Sequence edits to a minibinder against a Rhizobium hydrolase-like protein

The target was the KANL3/Tex30 alpha/beta hydrolase-like domain-containing protein from Rhizobium.

Target sequence: MLDRFLLQGPQDARFTILLAHGAGAPMDSASMTAAAEALAGSGFRVARFEFAYMAARRSGDRKPPPRAETLNPEYEAAIAELGVDGPLIIGGKSMGGRVASMIADDLHGRGKIAGLLCLGYPFHPPGQPTKLRTAHLKGLVTPALICQGTRDEFGTREEVPGYDLSDRIEILWLEDGDHDLKPRKKISGFSAADHLATMAKTAKAWAERLVL

Starting binder sequence: MDLSGLTPEEAAAAMREWLRENGFNPEEVEIQVRRRDGSISVFVYFSRYPDSDPFYFIFYDDDDDR

Folding the sequences together gives this model.
């Protein structure tokens, strides 16, 4: 059943990326759309879906986000429903990437996914720097790419090198980027489009190393 | 909702109203607002769900996207 997904990019793409949204914004938010468009433009087939709590908001049922761990079965169901025949990369923006990261090693070990892509990984809530969401990342065996703004309040360039993270995790730092990977153009000299292009190009090169 | 151009106090008040209009209880949240150069960020923490990820919203001044 593909009608729950937003699909874009070449249907014959070598790699498919499945992306989950962040806690407060739907799969068709401006930031999710811009990221999906950049990835599709680099030759990925990109699928987006919504967790049930977010989808329910479209019919007026407004609830806070659940604990991310309770969303793991929904992400797994979305993978099965999408039915990808080739290499699959799972991930998402913020919370969506964190959910994907928690199920990644089981799926990777069963041959169901090729990698993990996180756009702005939420290492800790802003203002709560000791509430780390990294315990499962220490031993991660799934190849992962985290695309992170250097000013991301959920985990900055100054904080993240001190974390104990698996060597299977590659980090792309996007200079002056915030949690949406967006820089201040007047200060950094980069636009949001520049950073999205860099993210998509990096993701493409990274993915090609997974299969080669 | 567009909170660009607001002070932190104005943005917090507008976010509380948005939450109420959308069926959330503003008395059960903590709202942090940070004015940055070119943007305003709003974090909504749900007091009764401390393990939930906060809502995160960011609003950009128009010229910073160029």
């Amino acid at each position: 059943m593909l009608d729950r997904f937003l699909l874009q990019g070449p249907q014959d793409a070598r790699f498919t990326i499945l992306l989950a949204h962040g806690a407060g914004a739907p799969m068709d938010s401006a930031s999710m759309t811009a990221a999906a468009e950049a990835l599709a433009g680099s030759g990925f087939r990109v699928a987006r879906f919504e967790f049930a709590y977010m989808a329910a908001r479209r019919s007026g049922d407004r609830k806070p986000p659940p604990r991310a761990e309770t969303l793991n079965p929904e992400y797994e169901a979305a993978i099965a429903e999408l039915g990808v025949d080739g290499p699959l990369i799972i991930g998402g923006k913020s919370m969506g990437g964190r959910v994907a990261s928690m199920i990644a090693d089981d799926l990777h070990g069963r041959g169901k996914i090729a990698g993990l892509l996180c756009l702005g990984y939420p290492f800790h809530p802003p203002g709560q720097p000791t509430k780390l969401r990294t315990a499962h990342l220490k031993g991660l065996v799934t190849p992962a790419l985290i695309c992170q703004g250097t000013r991301d309040e959920f985990g900055t360039r100054e904080e993240v090198p001190g974390y104990d993270l698996s060597d299977r995790i590659e980090i792309l730092w996007l200079e002056d980027g915030d949690h949406d990977l967006k820089p201040r153009k007047k200060i950094s000299g980069f636009s949001a489009a520049d950073h999205l292009a860099t993210m998509a190009k990096t993701a493409k090169a990274w993915a090609e190393r997974l299969v080669l | 909702m567009d909170l660009s151009g607001l002070t932190p106090e104005e943005a917090a008040a507008a976010m509380r109203e948005w939450l109420r209009e959308n069926g959330f209880n503003p008395e059960e949240v903590e709202i942090q607002v940070r004015r940055r150069d070119g943007s305003i960020s709003v974090f909504v923490y749900f007091s009764r769900y401390p393990d939930s990820d906060p809502f995160y919203f960011i609003f950009y001044d128009d010229d910073d996207d160029r």

All structures and effects on binding described here were predicted by computation, and none was measured.

Step 1. The paired edit Y45L+P54K ranked far lower than the starting design, which remained the baseline. Tyr45, on the binder's second strand, had hydrogen-bonded to the backbone of target Pro126, while binder Pro54 had rested in a loop against target Phe154. The variant could not be placed reliably on the target, so its contacts were unknown. Exchanging a rigid proline for a lysine near the positively charged target Arg133 may have been costly, but the effects of the two edits could not be separated.

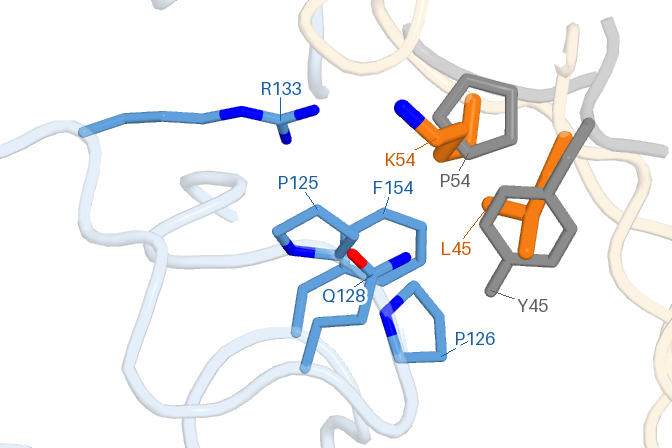
Y45L+P54K near target Pro125, Pro126, Arg133 and Phe154, with old side chains in gray, new ones in orange and target residues in blue. These views use one predicted model apiece and draw its polar contacts as dashes; some don't hold up in repeat predictions, and the text doesn't count them.

Step 2. R66Q ranked about level with the baseline and was not retained. Arg66, the binder's last residue, had only grazed target Lys185, and the glutamine was similarly marginal beside target Lys182 and Ala192. Removing a positive charge near lysines can relieve repulsion, but this terminus was probably too loosely engaged to benefit.

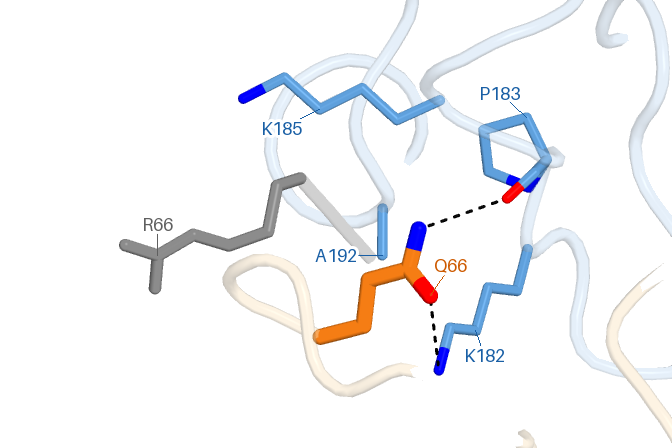
R66Q, with the old binder superposed on the new pose, near target Lys182, Lys185 and Ala192.

Step 3. R66E also left the ranking essentially unchanged and was set aside. The glutamate could in principle have paired with a target lysine, yet it formed no persistent contact. Positive, neutral and negative side chains thus fared alike at the end of the binder.

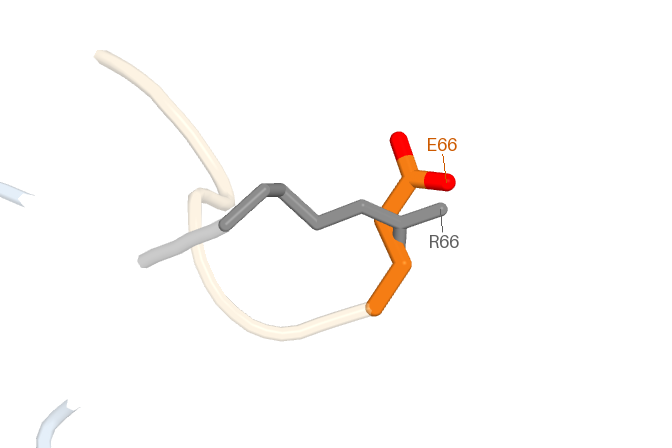
R66E, with the old binder superposed on the new pose and no target residue near enough to draw.

Step 4. F24W+S52A outperformed the baseline in silico, and both loop edits were carried forward. Binder Phe24 had lain against target Arg62, Lys63 and Pro64, whereas the tryptophan leaned on target Arg57 and hydrogen-bonded to the Lys63 backbone. An indole offers a broader face than a phenyl ring, as well as a hydrogen-bond donor. At binder position 52, the serine's hydrogen bond to the backbone of target Pro65 gave way to nonpolar contact between alanine and that proline. Either edit, or accompanying shifts such as a new bond from binder Tyr56 to target Glu153, could have produced the gain.

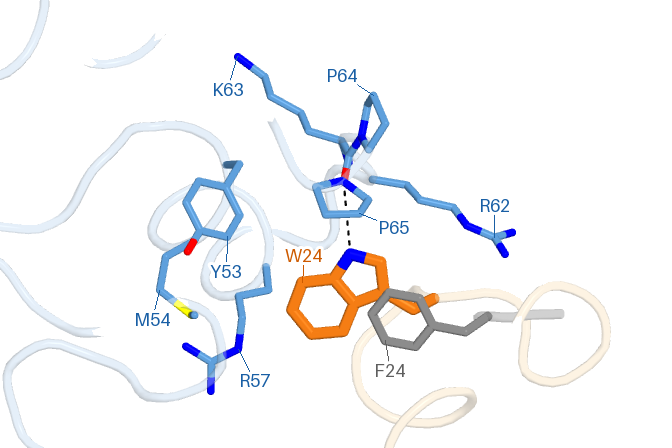
F24W among target Tyr53, Arg57, Arg62, Lys63 and Pro64.

Step 5. With Q32L, the design ranked higher and became the new baseline. Gln32, on the binder's first strand, had made no lasting contact with the target, but the leucine settled against target Pro126. A proline ring presents a nonpolar surface, and covering it with an aliphatic side chain plausibly explained the improvement, although several contacts elsewhere also changed.

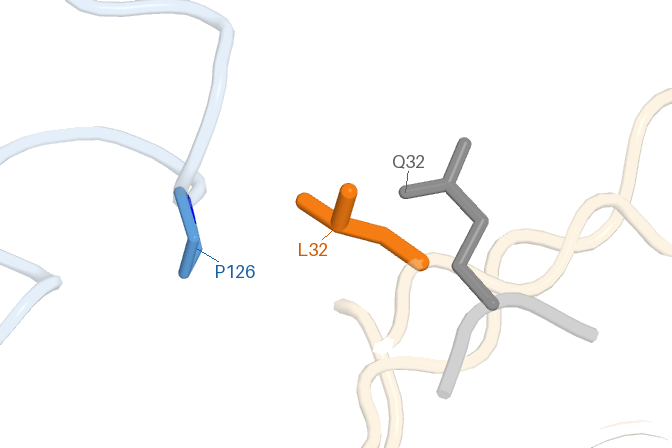
Q32L beside target Pro126.

Step 6. The reversion W24F performed on a par with the baseline in silico, and Trp24 was kept. In the baseline, this binder tryptophan contacted target Tyr53, Arg57 and Pro65, while the restored phenylalanine merely brushed target Lys63 and Pro65. The larger ring therefore seemed dispensable in this background. This hinted that S52A had mattered in step 4, although that edit was never tested alone.

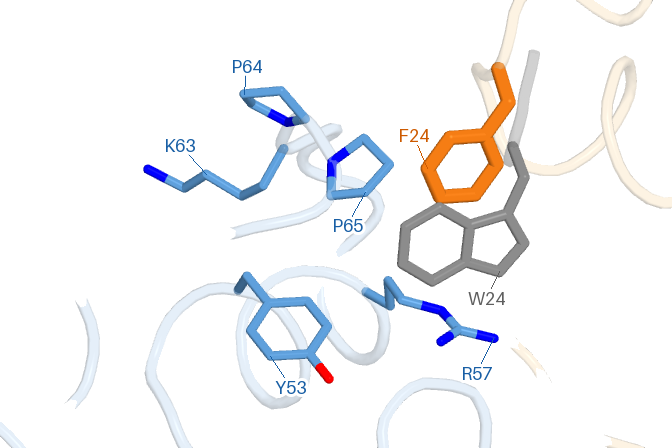
W24F near target Tyr53, Arg57, Lys63 and Pro65.

Step 7. S39Q ranked higher than the baseline and was adopted. Ser39, on the binder's second strand, had lacked a stable partner, whereas the glutamine hydrogen-bonded to target Arg151 and Glu153. The likely advantage combined reach with chemistry: glutamine is longer than serine, and its amide can accept a hydrogen bond from an arginine while donating to a carboxylate.

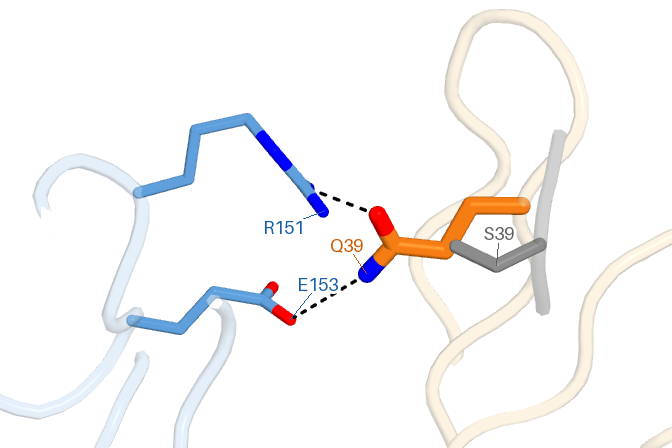
S39Q with target Arg151 and Glu153.

Step 8. F55M made no appreciable difference to the ranking and was not kept. On the binder's third strand, Phe55 had covered target Ala23, Gly24 and Pro65, of which the methionine retained only Gly24. New contacts elsewhere, including those of binder Tyr49 with target Pro65 and Pro66, may have offset the smaller footprint.

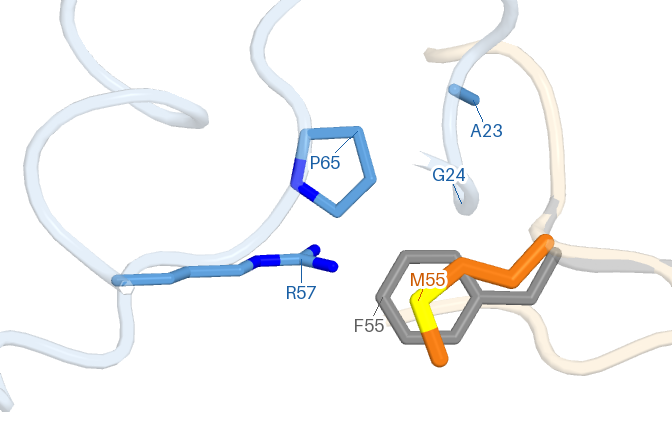
F55M near target Ala23, Gly24 and Pro65.

Step 9. The loop edit D37T matched the baseline in silico, so Asp37 stayed. Both residues hydrogen-bonded to target Arg184 through the binder's backbone. Such a bond can survive a change of side chain, which probably explained why losing the negative charge carried no evident cost.

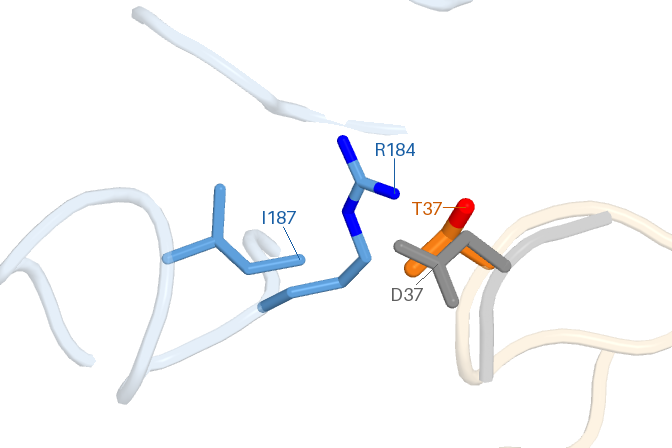
D37T near target Arg184 and Ile187.

Step 10. Y45F ranked alongside the baseline and was not adopted. Without the hydroxyl, binder residue 45 lost its hydrogen bond to the backbone of target Pro126, but the ring still lay against target Pro125. That bond appeared to contribute little, making its loss alone an unlikely explanation for step 1. Whether the aromatic ring was needed remained unresolved.

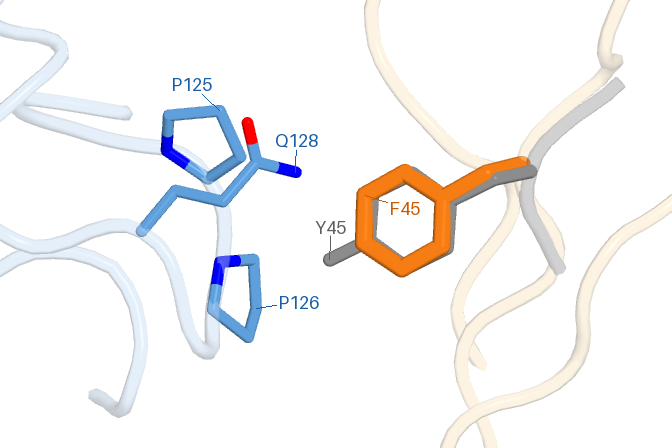
Y45F beside target Pro125, Pro126 and Gln128.

Step 11. After Y60V, the ranking was about the same and the baseline stood. Tyr60, on the binder's third strand, had hydrogen-bonded to target Arg151 and Asp178 and rested against Lys182 and Arg184. The valine kept only the contact with target Arg184. The lost interactions did not register as a penalty, perhaps because polar groups released from such bonds can be satisfied by water.

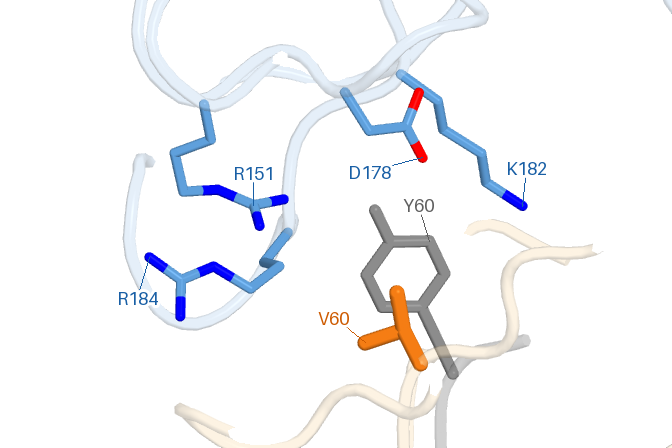
Y60V among target Arg151, Asp178, Lys182 and Arg184.

Step 12. F55M+D64M was likewise neutral in silico, and neither edit was carried forward. Binder Met55 again touched only target Gly24. In the binder's tail, Asp64 had skimmed target Lys185 and Lys186, while Met64 formed a main-chain hydrogen bond with the Lys185 backbone. Since F55M alone had been neutral, D64M seemed to add little, possibly because neighboring binder Asp65 lost contacts at the same time.

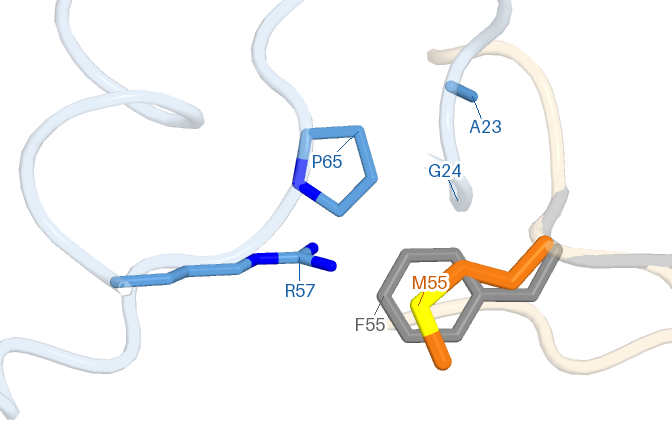
The F55M edit of the pair, near target Ala23, Gly24 and Pro65.

Step 13. Y56N underperformed the baseline in silico and was rejected. From the binder's third strand, Tyr56 had hydrogen-bonded to target Lys93 and Asp180 while fitting against Phe154, His179 and Asp180. The asparagine preserved only the contact with target Phe154. Although polar, it was presumably too short to reach the same partners and too small to replace the ring's surface. The edit did not distinguish the value of the ring from that of the hydroxyl.

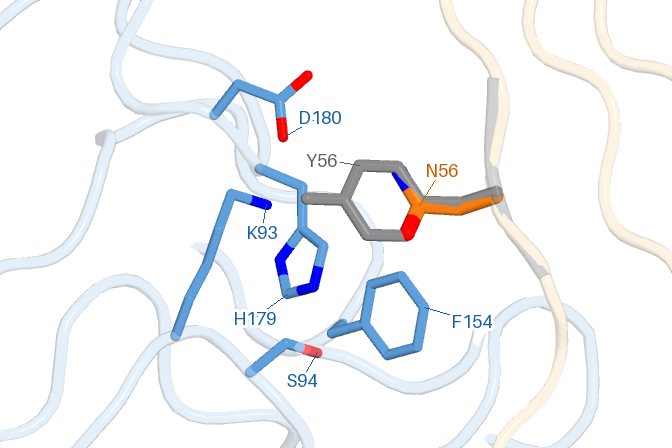
Y56N among target Lys93, Phe154, His179 and Asp180.

Step 14. D51E ranked much like the baseline and was not retained. The longer acid in this binder loop preserved the salt bridge to target Lys131 and the contact with Arg67, although a backbone hydrogen bond to target Arg133 disappeared. Keeping the charge may have sufficed in these basic surroundings, but no uncharged residue was tried.

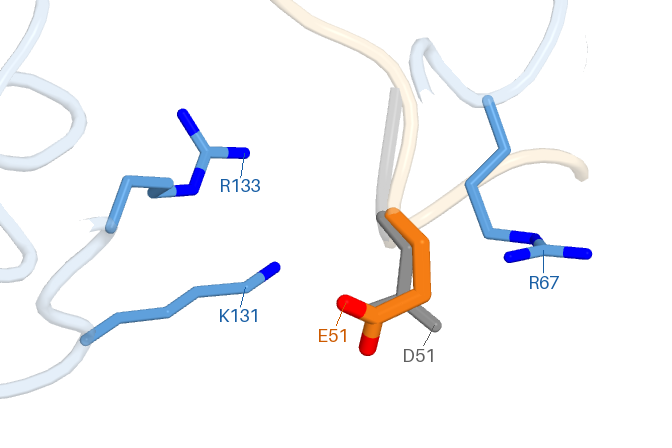
D51E with target Arg67, Lys131 and Arg133.

Step 15. Y49I produced no clear movement in rank, leaving Tyr49 in the binder's loop. Tyrosine and isoleucine both sat against target Pro64, suggesting that a branched aliphatic side chain could supply this nonpolar contact about as well as an aromatic one.

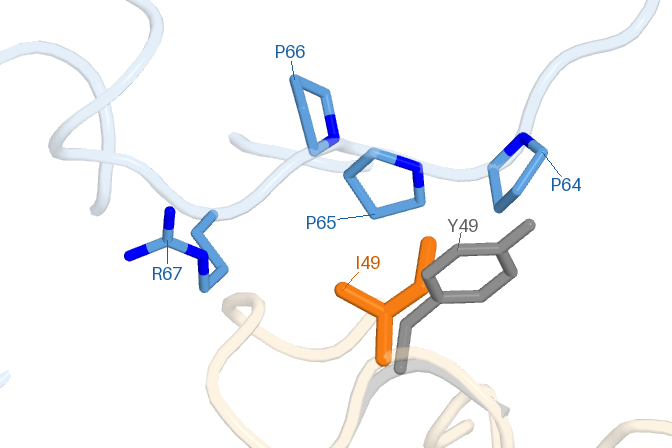
Y49I beside target Pro64, Pro65, Pro66 and Arg67.

Step 16. R34H was comparable to the baseline in silico and was set aside. Arg34, on the binder's first strand, had formed a salt bridge with target Glu153, and the histidine hydrogen-bonded to the same residue. A full positive charge therefore appeared unnecessary here.

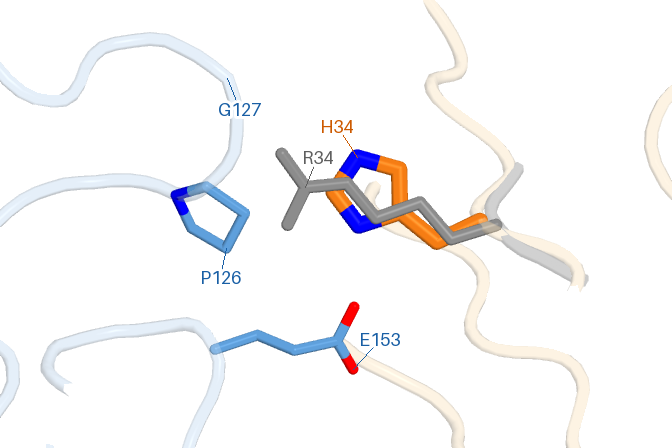
R34H near target Pro126, Gly127 and Glu153.

Step 17. R34I also ranked about the same, and Arg34 was retained. The isoleucine gave up the salt bridge and made only glancing contact with target Pro126 and Glu153. Together with step 16, this implied that binder position 34 needed no polar interaction, perhaps because binder Gln39 and Ser41 already engaged target Glu153.

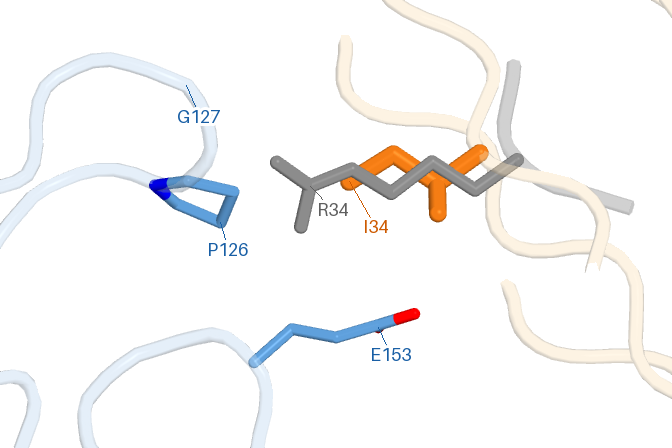
R34I near target Pro126, Gly127 and Glu153.

The best design overall was the baseline established in step 7, carrying F24W+Q32L+S39Q+S52A. It ranked far higher than the starting design, and its interface was predicted with confidence.

Final binder sequence: MDLSGLTPEEAAAAMREWLRENGWNPEEVEILVRRRDGQISVFVYFSRYPDADPFYFIFYDDDDDR

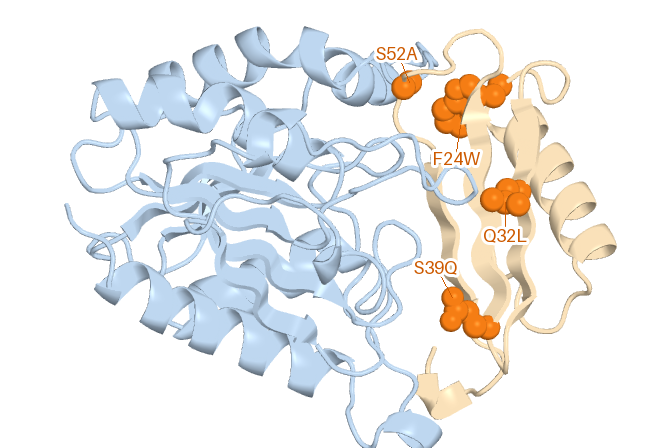
The final complex, with the target in pale blue, the binder in pale orange and side chains that differ from the start as orange spheres.

Taken together, the predictions favored a binder that covered the target's nonpolar patches and reached the charged groups beside them. The clearest preferences were a nonpolar leucine at binder position 32 against target Pro126, a long amide at position 39 spanning target Arg151 and Glu153, and a tyrosine at position 56 among target Lys93, Phe154, His179 and Asp180. Binder Trp24 and Ala52 were favored as a pair along the target stretch from Arg57 to Pro65, although phenylalanine later served about as well at position 24. The modelled interface also placed binder Phe43 on target Pro126 and Phe154, binder Phe46 on target Pro64 and Pro65, and binder Asp53 against target Arg98 and Arg133, but none of these was edited.

Binder positions 34, 37, 49, 51, 55, 60, 64 and 66 tolerated the replacements tried without gain, as did position 45 with phenylalanine, so a visible contact was not by itself evidence of importance. The changes to avoid, according to the predictions, were shortening binder Tyr56 to asparagine and, above all, combining leucine at position 45 with lysine in place of binder Pro54.